Redesigning a minibinder against BioY

A lone tyrosine is the only aromatic residue in a site otherwise dominated by isoleucine, leucine, valine and alanine. This largely helical surface belongs to the target, the BioY protein from Eubacteriales, and the binder is a 69-residue minibinder that meets it with two helices. All structures and effects on binding here are computed, not measured.

Target sequence: MENKNLASSQLKINDIVQISLMAAITYIATAVINIPSGVIIKGVVHLGDSMVFLAAILLGKKKGFLSAAIGMCIFDLFSPYAIWAPFTFVIKGVMAYIAATIAYRKDYDGNNIFNNVFAFILGGIWMIGAYYLAGAMIMHFVTKIAFAQAFVLSAAEIPGNIAQVVAGMALALPLGKVLKKANVVKK

Starting binder: SEEEEKEELVEKAQDLPKDMMLRILKAISDAIDDAGDGPEAEFLKFFVKFILYKSYKLSLKFIKFVLLN

Predicted structure:
Amino acid sequence: MENKNLASSQLKINDIVQISLMAAITYIATAVINIPSGVIIKGVVHLGDSMVFLAAILLGKKKGFLSAAIGMCIFDLFSPYAIWAPFTFVIKGVMAYIAATIAYRKDYDGNNIFNNVFAFILGGIWMIGAYYLAGAMIMHFVTKIAFAQAFVLSAAEIPGNIAQVVAGMALALPLGKVLKKANVVKK
Amino acid sequence: SEEEEKEELVEKAQDLPKDMMLRILKAISDAIDDAGDGPEAEFLKFFVKFILYKSYKLSLKFIKFVLLN
Repeated sequence: MENKNLASSQLKINDIVQISLMAAITYIATAVINIPSGVIIKGVVHLGDSMVFLAAILLGKKKGFLSAAIGMCIFDLFSPYAIWAPFTFVIKGVMAYIAATIAYRKDYDGNNIFNNVFAFILGGIWMIGAYYLAGAMIMHFVTKIAFAQAFVLSAAEIPGNIAQVVAGMALALPLGKVLKKANVVKK
Repeated sequence: SEEEEKEELVEKAQDLPKDMMLRILKAISDAIDDAGDGPEAEFLKFFVKFILYKSYKLSLKFIKFVLLN
């Protein structure tokens, strides 16, 4: 029991370090690299999705979830988009979880570029759909727009979110290959 | 004591992000050398200078907050 608790504490420290570093990278990348998208409640397109995908293939589903969720949630909290923060935590965390689950299926171990493309596409489809629904909910409950109109207006977020997925994949696939090959995450 | 264990964990945890960051920096440095001159190498240099360094400093704050609370 005591030896198991000491080993568990050591493993938790390694996990905390990996999650913290990757969450910080996700936050800083989102804050440094973003492009105004114009017409939606959340009016920027950023490259943080590349770090969400990277967290998924480097850290796996649980640690990837937490890294993406924390990094993106904190970005929203310190932005004009703070109302999004609880939605972003769940949406980006699950995005990373889906991507990691698919990236590590069978014996791929996050090292197969074609499977990673598939993984990132499925994570991206979740993110686009989830933000569409969250946007409609925010428009209805916060800005008092009728449900039908809220769902129509929330569709304006979809092109920006597609751009985020495409740009995120374009960066995460090559950078992920470099970092996976170098075994930067020690277990 | 519990406080002593926390302090030891914080001290040890502060060296671990340095080791991981150094491995990341080496991997990116090798990729820059392989890419030569061009937009790919320039982006990797930007990523190191403006993203990784700030991220390392921020991660130390995250780790300290989590371990002390």

Each trial makes one or more swaps in the template, meaning the best binder so far, and is judged against it.

1. True or false: relative to the template, S55D+S59K would favor binding. Prediction: false; it would disfavor binding. Binder Ser55 sits against target Ala24 and Ile25 and hydrogen-bonds to the Ala24 backbone, whereas Asp55 holds no lasting contact. Binder Lys59 keeps serine's contact with target Leu21 and also reaches Ala24 and Ile28. Both swaps bring charge to a nonpolar surface, a likely cost, though their effects cannot be separated.

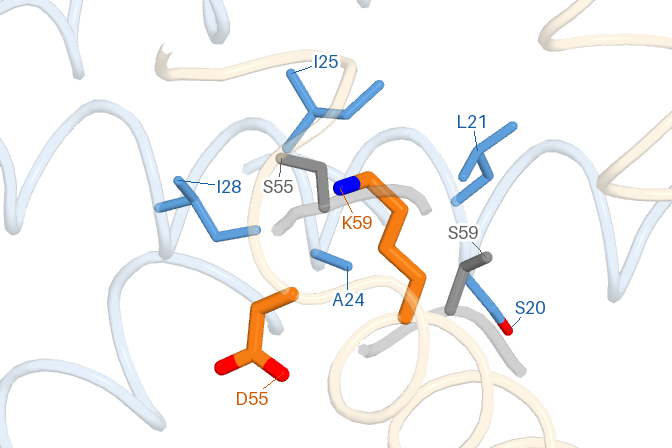
S55D+S59K near target Ser20, Leu21, Ala24, Ile25 and Ile28, with old side chains gray, new ones orange and target residues blue. In every panel, a dashed line is a polar contact in that particular model; the discussion ignores those that don't recur across predictions.

2. True or false: compared with the template, K12L+A27K changes binding very little. Prediction: true. Binder Leu12 meets target Gln10, where lysine has no regular partner. Binder Lys27 rests against target Ala182, replacing alanine's faint contacts with Val178, Leu179, Ala182 and Val184. Other contacts come and go, perhaps cancelling out, and neither swap is kept.

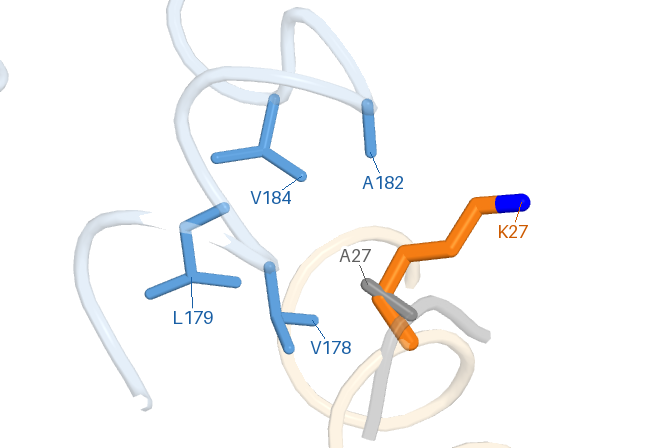
A27K beside target Val178, Leu179, Ala182 and Val184.

3. Is K12R worth making in the binder? Prediction: not for binding; no change is expected. Binder Lys12 has no persistent contact, and arginine only grazes target Leu6. Exchanging one long, positive side chain for another at the rim seems to offer little, so the template stays.

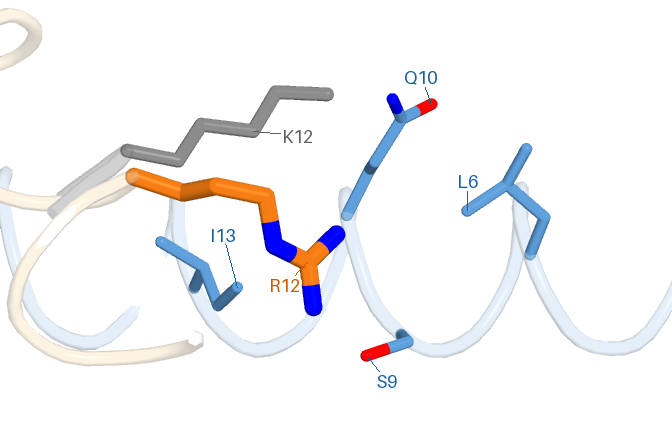
K12R near target Leu6, Ser9, Gln10 and Ile13.

4. True or false: relative to the template, Q14E would favor binding. Prediction: true. The swap adds negative charge to the binder's first helix, but neither glutamine nor glutamate stays in touch with the target. Binder Arg23 now lies near target Lys186, a pairing of like charges that should hardly help. The contacts do not explain the gain. Glu14 joins the template.

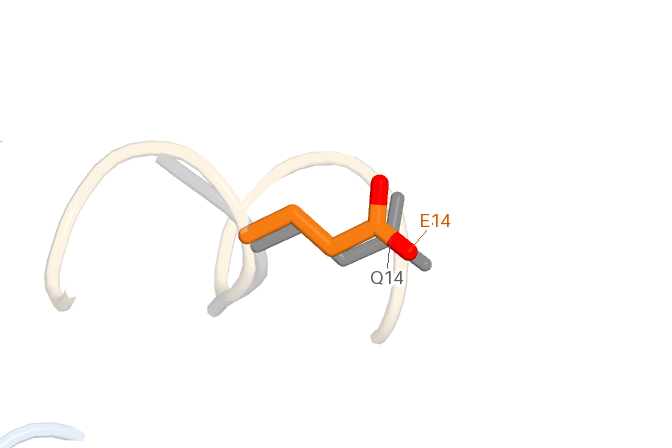
Q14E, with no target residue close enough to be drawn.

5. True or false: F50L+L58N makes little difference to binding. Prediction: false; binding deteriorates. Binder position 50 skims target Ile28 and Val32 with either side chain. Binder Leu58, however, covers target Ala24, Tyr27 and Ile28, while the polar Asn58 merely brushes Ile28. Nearby, binder Phe62 loses target Ala23 and Ala24. Lost nonpolar cover around position 58 is the likelier cause, although neither swap is tested alone. Both are dropped.

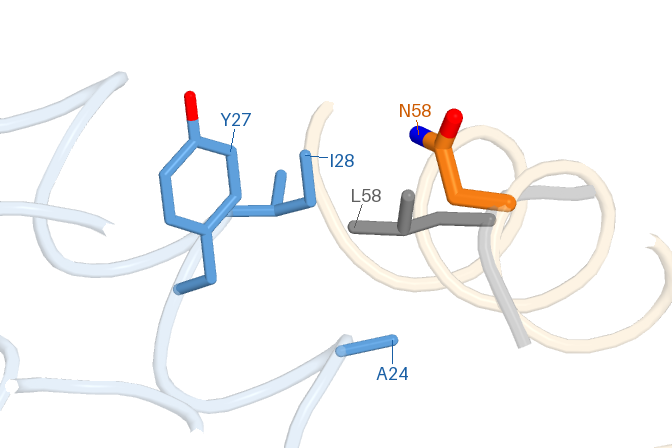
L58N facing target Ala24, Tyr27 and Ile28.

6. Would S55K be worthwhile? Prediction: probably not; binding is expected to fall steeply. Binder Ser55 nestles against target Ala24 and Ile25. With lysine there, the binder has no reliable modelled placement, so its new contacts cannot be read. A long, charged side chain plausibly finds neither room nor enough water where the helices come so close. Serine stays.

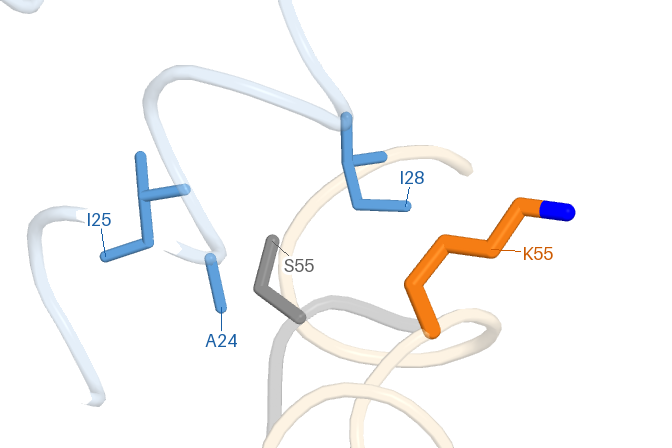
S55K laid onto the earlier design's pose, by target Ala24, Ile25 and Ile28.

7. True or false: relative to the template, L67Q would favor binding. Prediction: false; it would weaken binding. Binder Leu67, near the end of the second helix, lightly touches target Ile16, and glutamine gives up even that. A nonpolar side chain may suit this edge better, but so faint a contact explains the result only in part. The template keeps leucine.

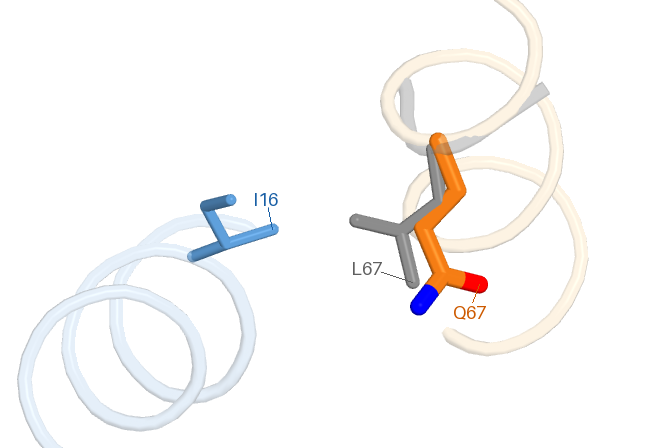
L67Q near target Ile16.

8. True or false: compared with the template, I51Y+S55W changes binding very little. Prediction: false; binding worsens. Binder Ile51 fits among target Ile28, Ala29, Val32 and Ile33, and tyrosine retains only Val32 and Ile33. Binder Trp55 keeps target Ile25 but trades Ala24 for Leu21, hydrogen-bonding to its backbone. Meanwhile binder Met20 loses target Gln18, and binder Phe46 loses target Val32 and Ile33. The bulky rings may together disturb a close fit, and neither is kept.

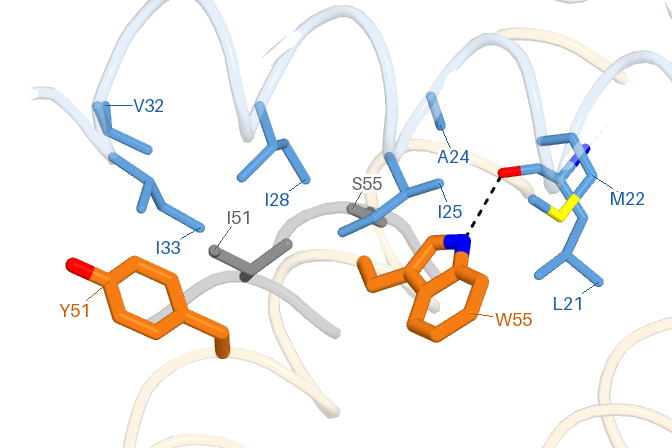
I51Y+S55W among target Leu21, Ala24, Ile25, Ile28, Val32 and Ile33.

9. Is S55K+Y56F worth making? Prediction: probably not; a large loss of binding is expected. In the template, binder Ser55 meets target Ala24 and Ile25, while binder Tyr56 just reaches target Leu21. The variant cannot be placed on the target with confidence. Since S55K does the same alone, lysine is the likely cause, and removing the tyrosine hydroxyl offers no rescue. The template is unchanged.

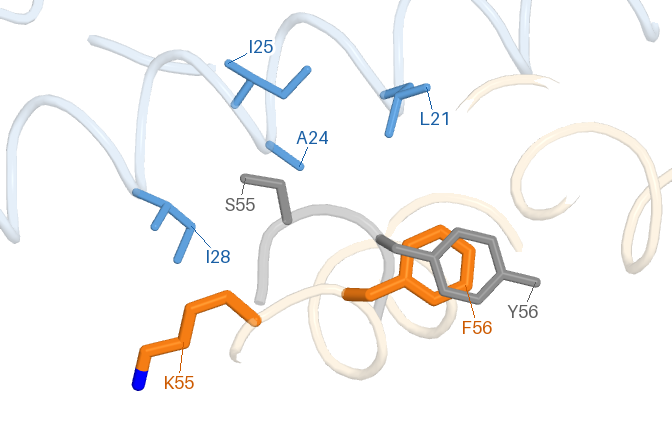
S55K+Y56F laid onto the earlier design's pose, by target Leu21, Ala24, Ile25 and Ile28.

10. True or false: relative to the template, S59A would favor binding. Prediction: true. Binder Ser59 contacts target Leu21, and alanine contacts both Leu21 and Ser20. Shedding a hydroxyl probably makes this small residue easier to bury. Farther along, binder Ile28 gains target Leu179, binder Phe47 takes over target Val32 and Ile33 from binder Phe46, and binder Phe43 leaves target Leu171. Ala59 is carried forward.

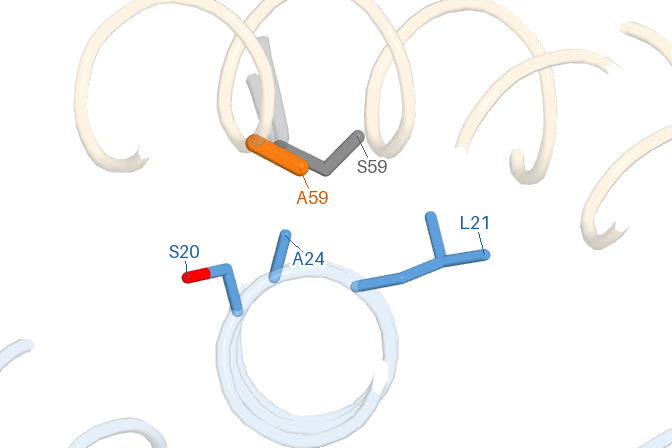
S59A against target Ser20, Leu21 and Ala24.

11. True or false: K12E+I24M makes little difference to binding. Prediction: false; binding deteriorates. Binder Lys12 now lies against target Ile13, and glutamate keeps that contact while adding a hydrogen bond to target Gln10. Binder Met24 retains isoleucine's contact with target Val184 and extends to Ile25 and Leu179. These gains do not explain the decline, although binder Ile63 loses target Ile16, and binder Phe47 hands target Val32 and Ile33 back to binder Phe46. Neither swap can be singled out, and both are dropped.

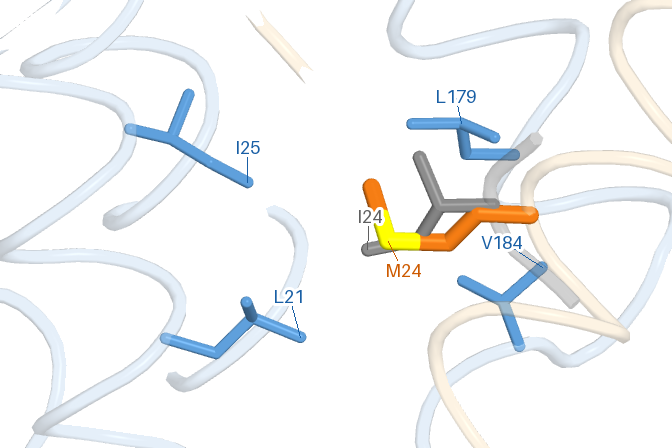
I24M among target Leu21, Ile25, Leu179 and Val184.

12. Would M20F be worthwhile? Prediction: not for binding, which should stay about the same. Binder Met20 lies along target Gln18 and Leu21. Phenylalanine preserves both and reaches target Val184 and Val185, while binder Ile63 loses target Ile16. Either nonpolar side chain appears to serve, and methionine remains.

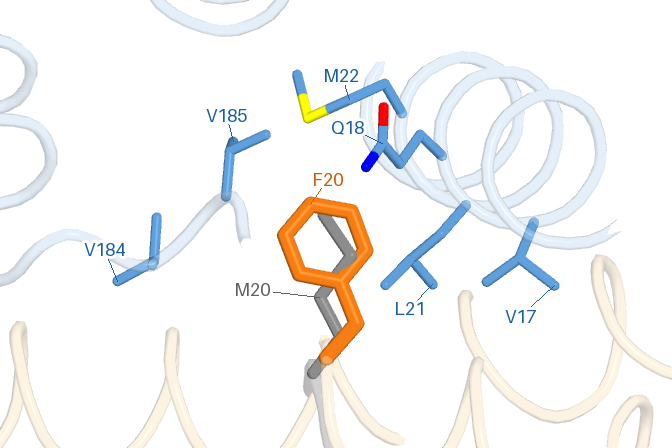
M20F beside target Gln18, Leu21, Val184 and Val185.

13. True or false: relative to the template, P17N+K54E would favor binding. Prediction: true. Binder Pro17 rests on target Val17, whereas asparagine only skims Val17 and Leu21. Its neighbor, binder Leu16, shifts from target Ile13 to Asn14. Binder position 54 touches target Ile28 with either charge. Replacing proline may relax the first helix, or the charge reversal may help, but the contacts settle neither idea. Both swaps enter the template.

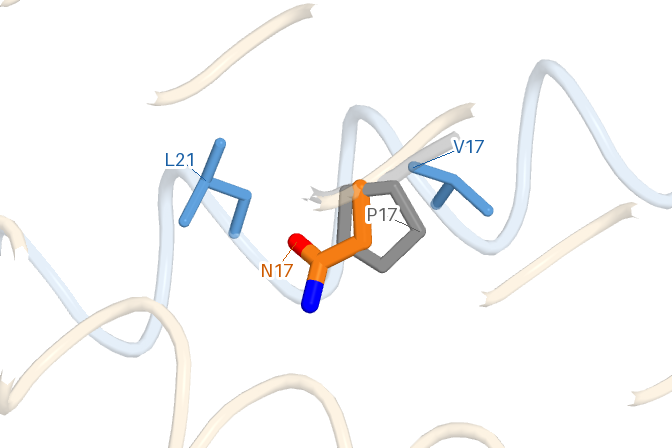
P17N near target Val17 and Leu21.

14. True or false: compared with the template, A31M+V66F changes binding very little. Prediction: true. Binder Met31 adds target Leu175 to alanine's contact with Val178, and binder Phe66 meets target Ile16 as valine does. Binder Phe62 gains target Ala23 and Ala24, but binder Leu16 and Ile28 lose target Asn14 and Leu179, respectively. The added bulk seems mainly to redistribute contact, and it is not kept.

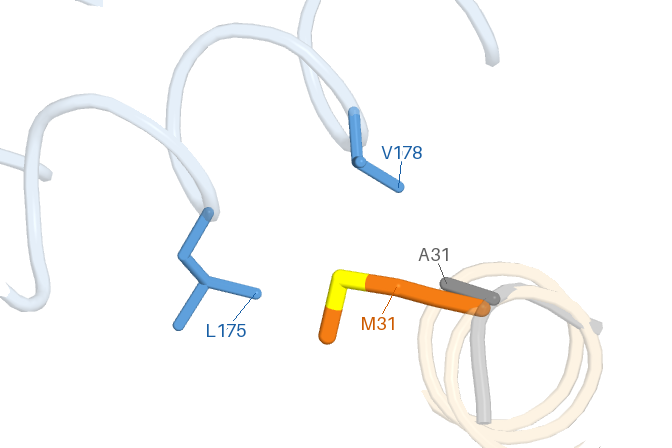
A31M beside target Leu175 and Val178.

15. Is E14Q worth making? Prediction: not for binding; no change is expected. Neither side chain at binder position 14 holds a target contact. This reverses the swap of trial 4 without undoing its predicted gain, which suggests that glutamate's benefit depends on the rest of the sequence. Glu14 stays in the template.

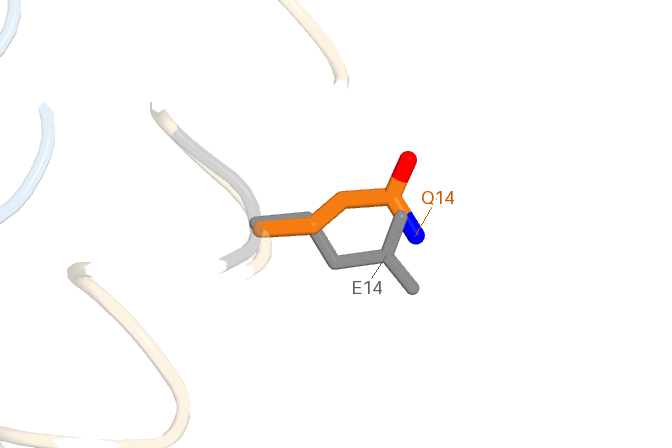
E14Q, with no target residue near enough to show.

16. True or false: relative to the template, I24V would favor binding. Prediction: false; binding would be essentially unaffected. Binder Ile24 and the shorter valine both sit against target Val184. Each is branched and nonpolar, so isoleucine's extra carbon appears dispensable. The template retains isoleucine.

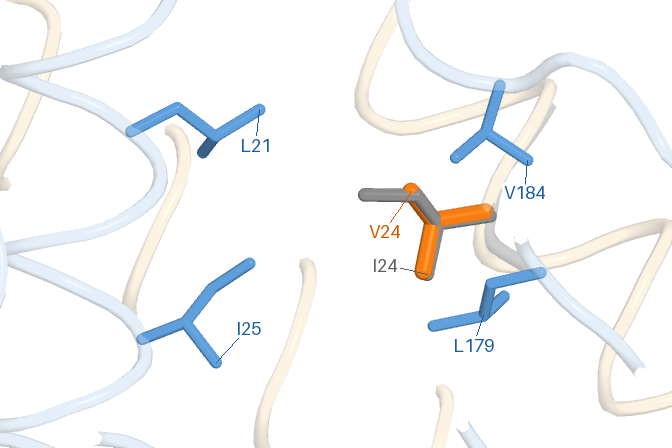
I24V among target Leu21, Ile25, Leu179 and Val184.

17. True or false: L9F makes little difference to binding. Prediction: true. Binder Leu9 meets target Ser9 and Ile13, and phenylalanine finds the same partners. This end of the interface seems to have room for a ring without rewarding it, so leucine stays.

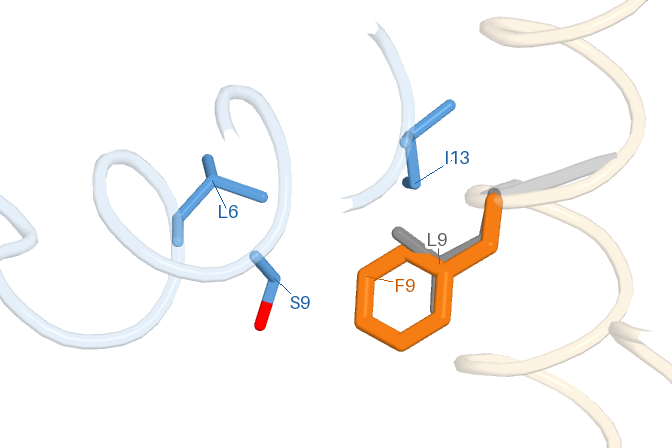
L9F near target Leu6, Ser9 and Ile13.

18. Would L9A+L16E be worthwhile? Prediction: not for binding, which should hardly move. Binder Ala9 loses leucine's contact with target Ser9 and only grazes Ile13. Binder Glu16 keeps target Val17, gives up Asn14 and forms a salt bridge with target Lys186. Elsewhere, binder Lys12 gains target Ile13 and binder Val66 loses target Ile16. The charge pair may offset lost nonpolar contact, or both may matter little. Neither swap is kept.

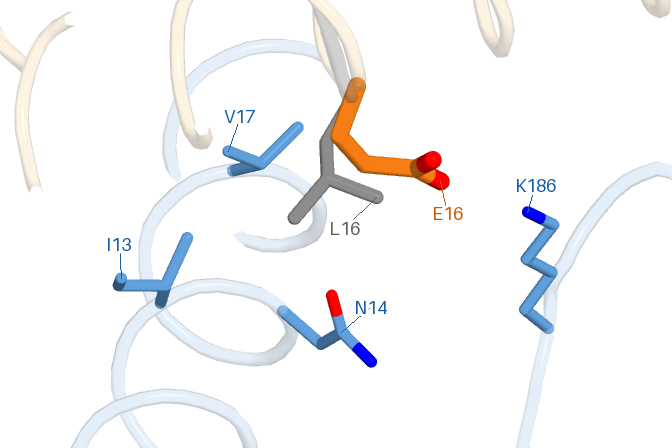
L16E near target Ile13, Asn14, Val17 and Lys186.

The best design overall is the template from trial 13, which carries Q14E+P17N+K54E+S59A. It is predicted to bind far better than the starting binder, and its interface is modelled with confidence.

Final binder: SEEEEKEELVEKAEDLNKDMMLRILKAISDAIDDAGDGPEAEFLKFFVKFILYESYKLALKFIKFVLLN

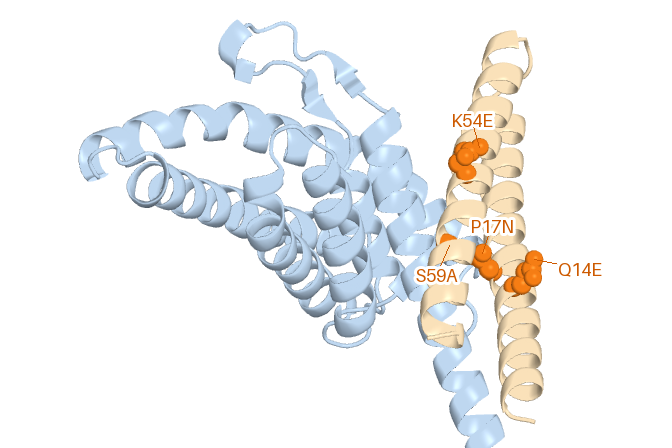
The whole final complex, with the target pale blue, the binder pale orange and side chains that differ from the start as orange spheres.

For this target, the predictions favor a close-fitting, mostly nonpolar face with small residues at its center. On the binder's second helix, Ser55 and Ala59 lie against target Ser20, Leu21, Ala24 and Ile25. Alanine is preferred to serine at 59, and every variant with a larger residue at 55 fares worse. Larger hydrophobic side chains surround them: binder Phe47, Ile51, Leu52 and Leu58 cover the target from Ala24 to Ile33, including Tyr27, while binder Phe62, Ile63 and Val66 cover target Ile16, Val17 and Ser20.

The binder's first helix completes the face. Its Leu9, Leu16 and Met20 follow the target from Ser9 to Leu21, and its Ile24, Ile28 and Ala31 meet target Leu175, Val178, Leu179 and Val184. Binder Arg23 hydrogen-bonds to the backbone of target Val184. Binder positions 9, 20 and 24 accept some other nonpolar side chains with little predicted change. Binder Asn17 and Glu54 are favored as a pair, while the case for Glu14 is less certain.

Above all, the predictions argue against lysine at binder position 55. They also disfavor glutamine at 67 and, on the evidence of paired swaps, charges at 55 and 59, large rings at 51 and 55, F50L+L58N and K12E+I24M. Reaching more target residues is not enough to improve predicted binding, and preserving the snug, nonpolar center appears to matter more.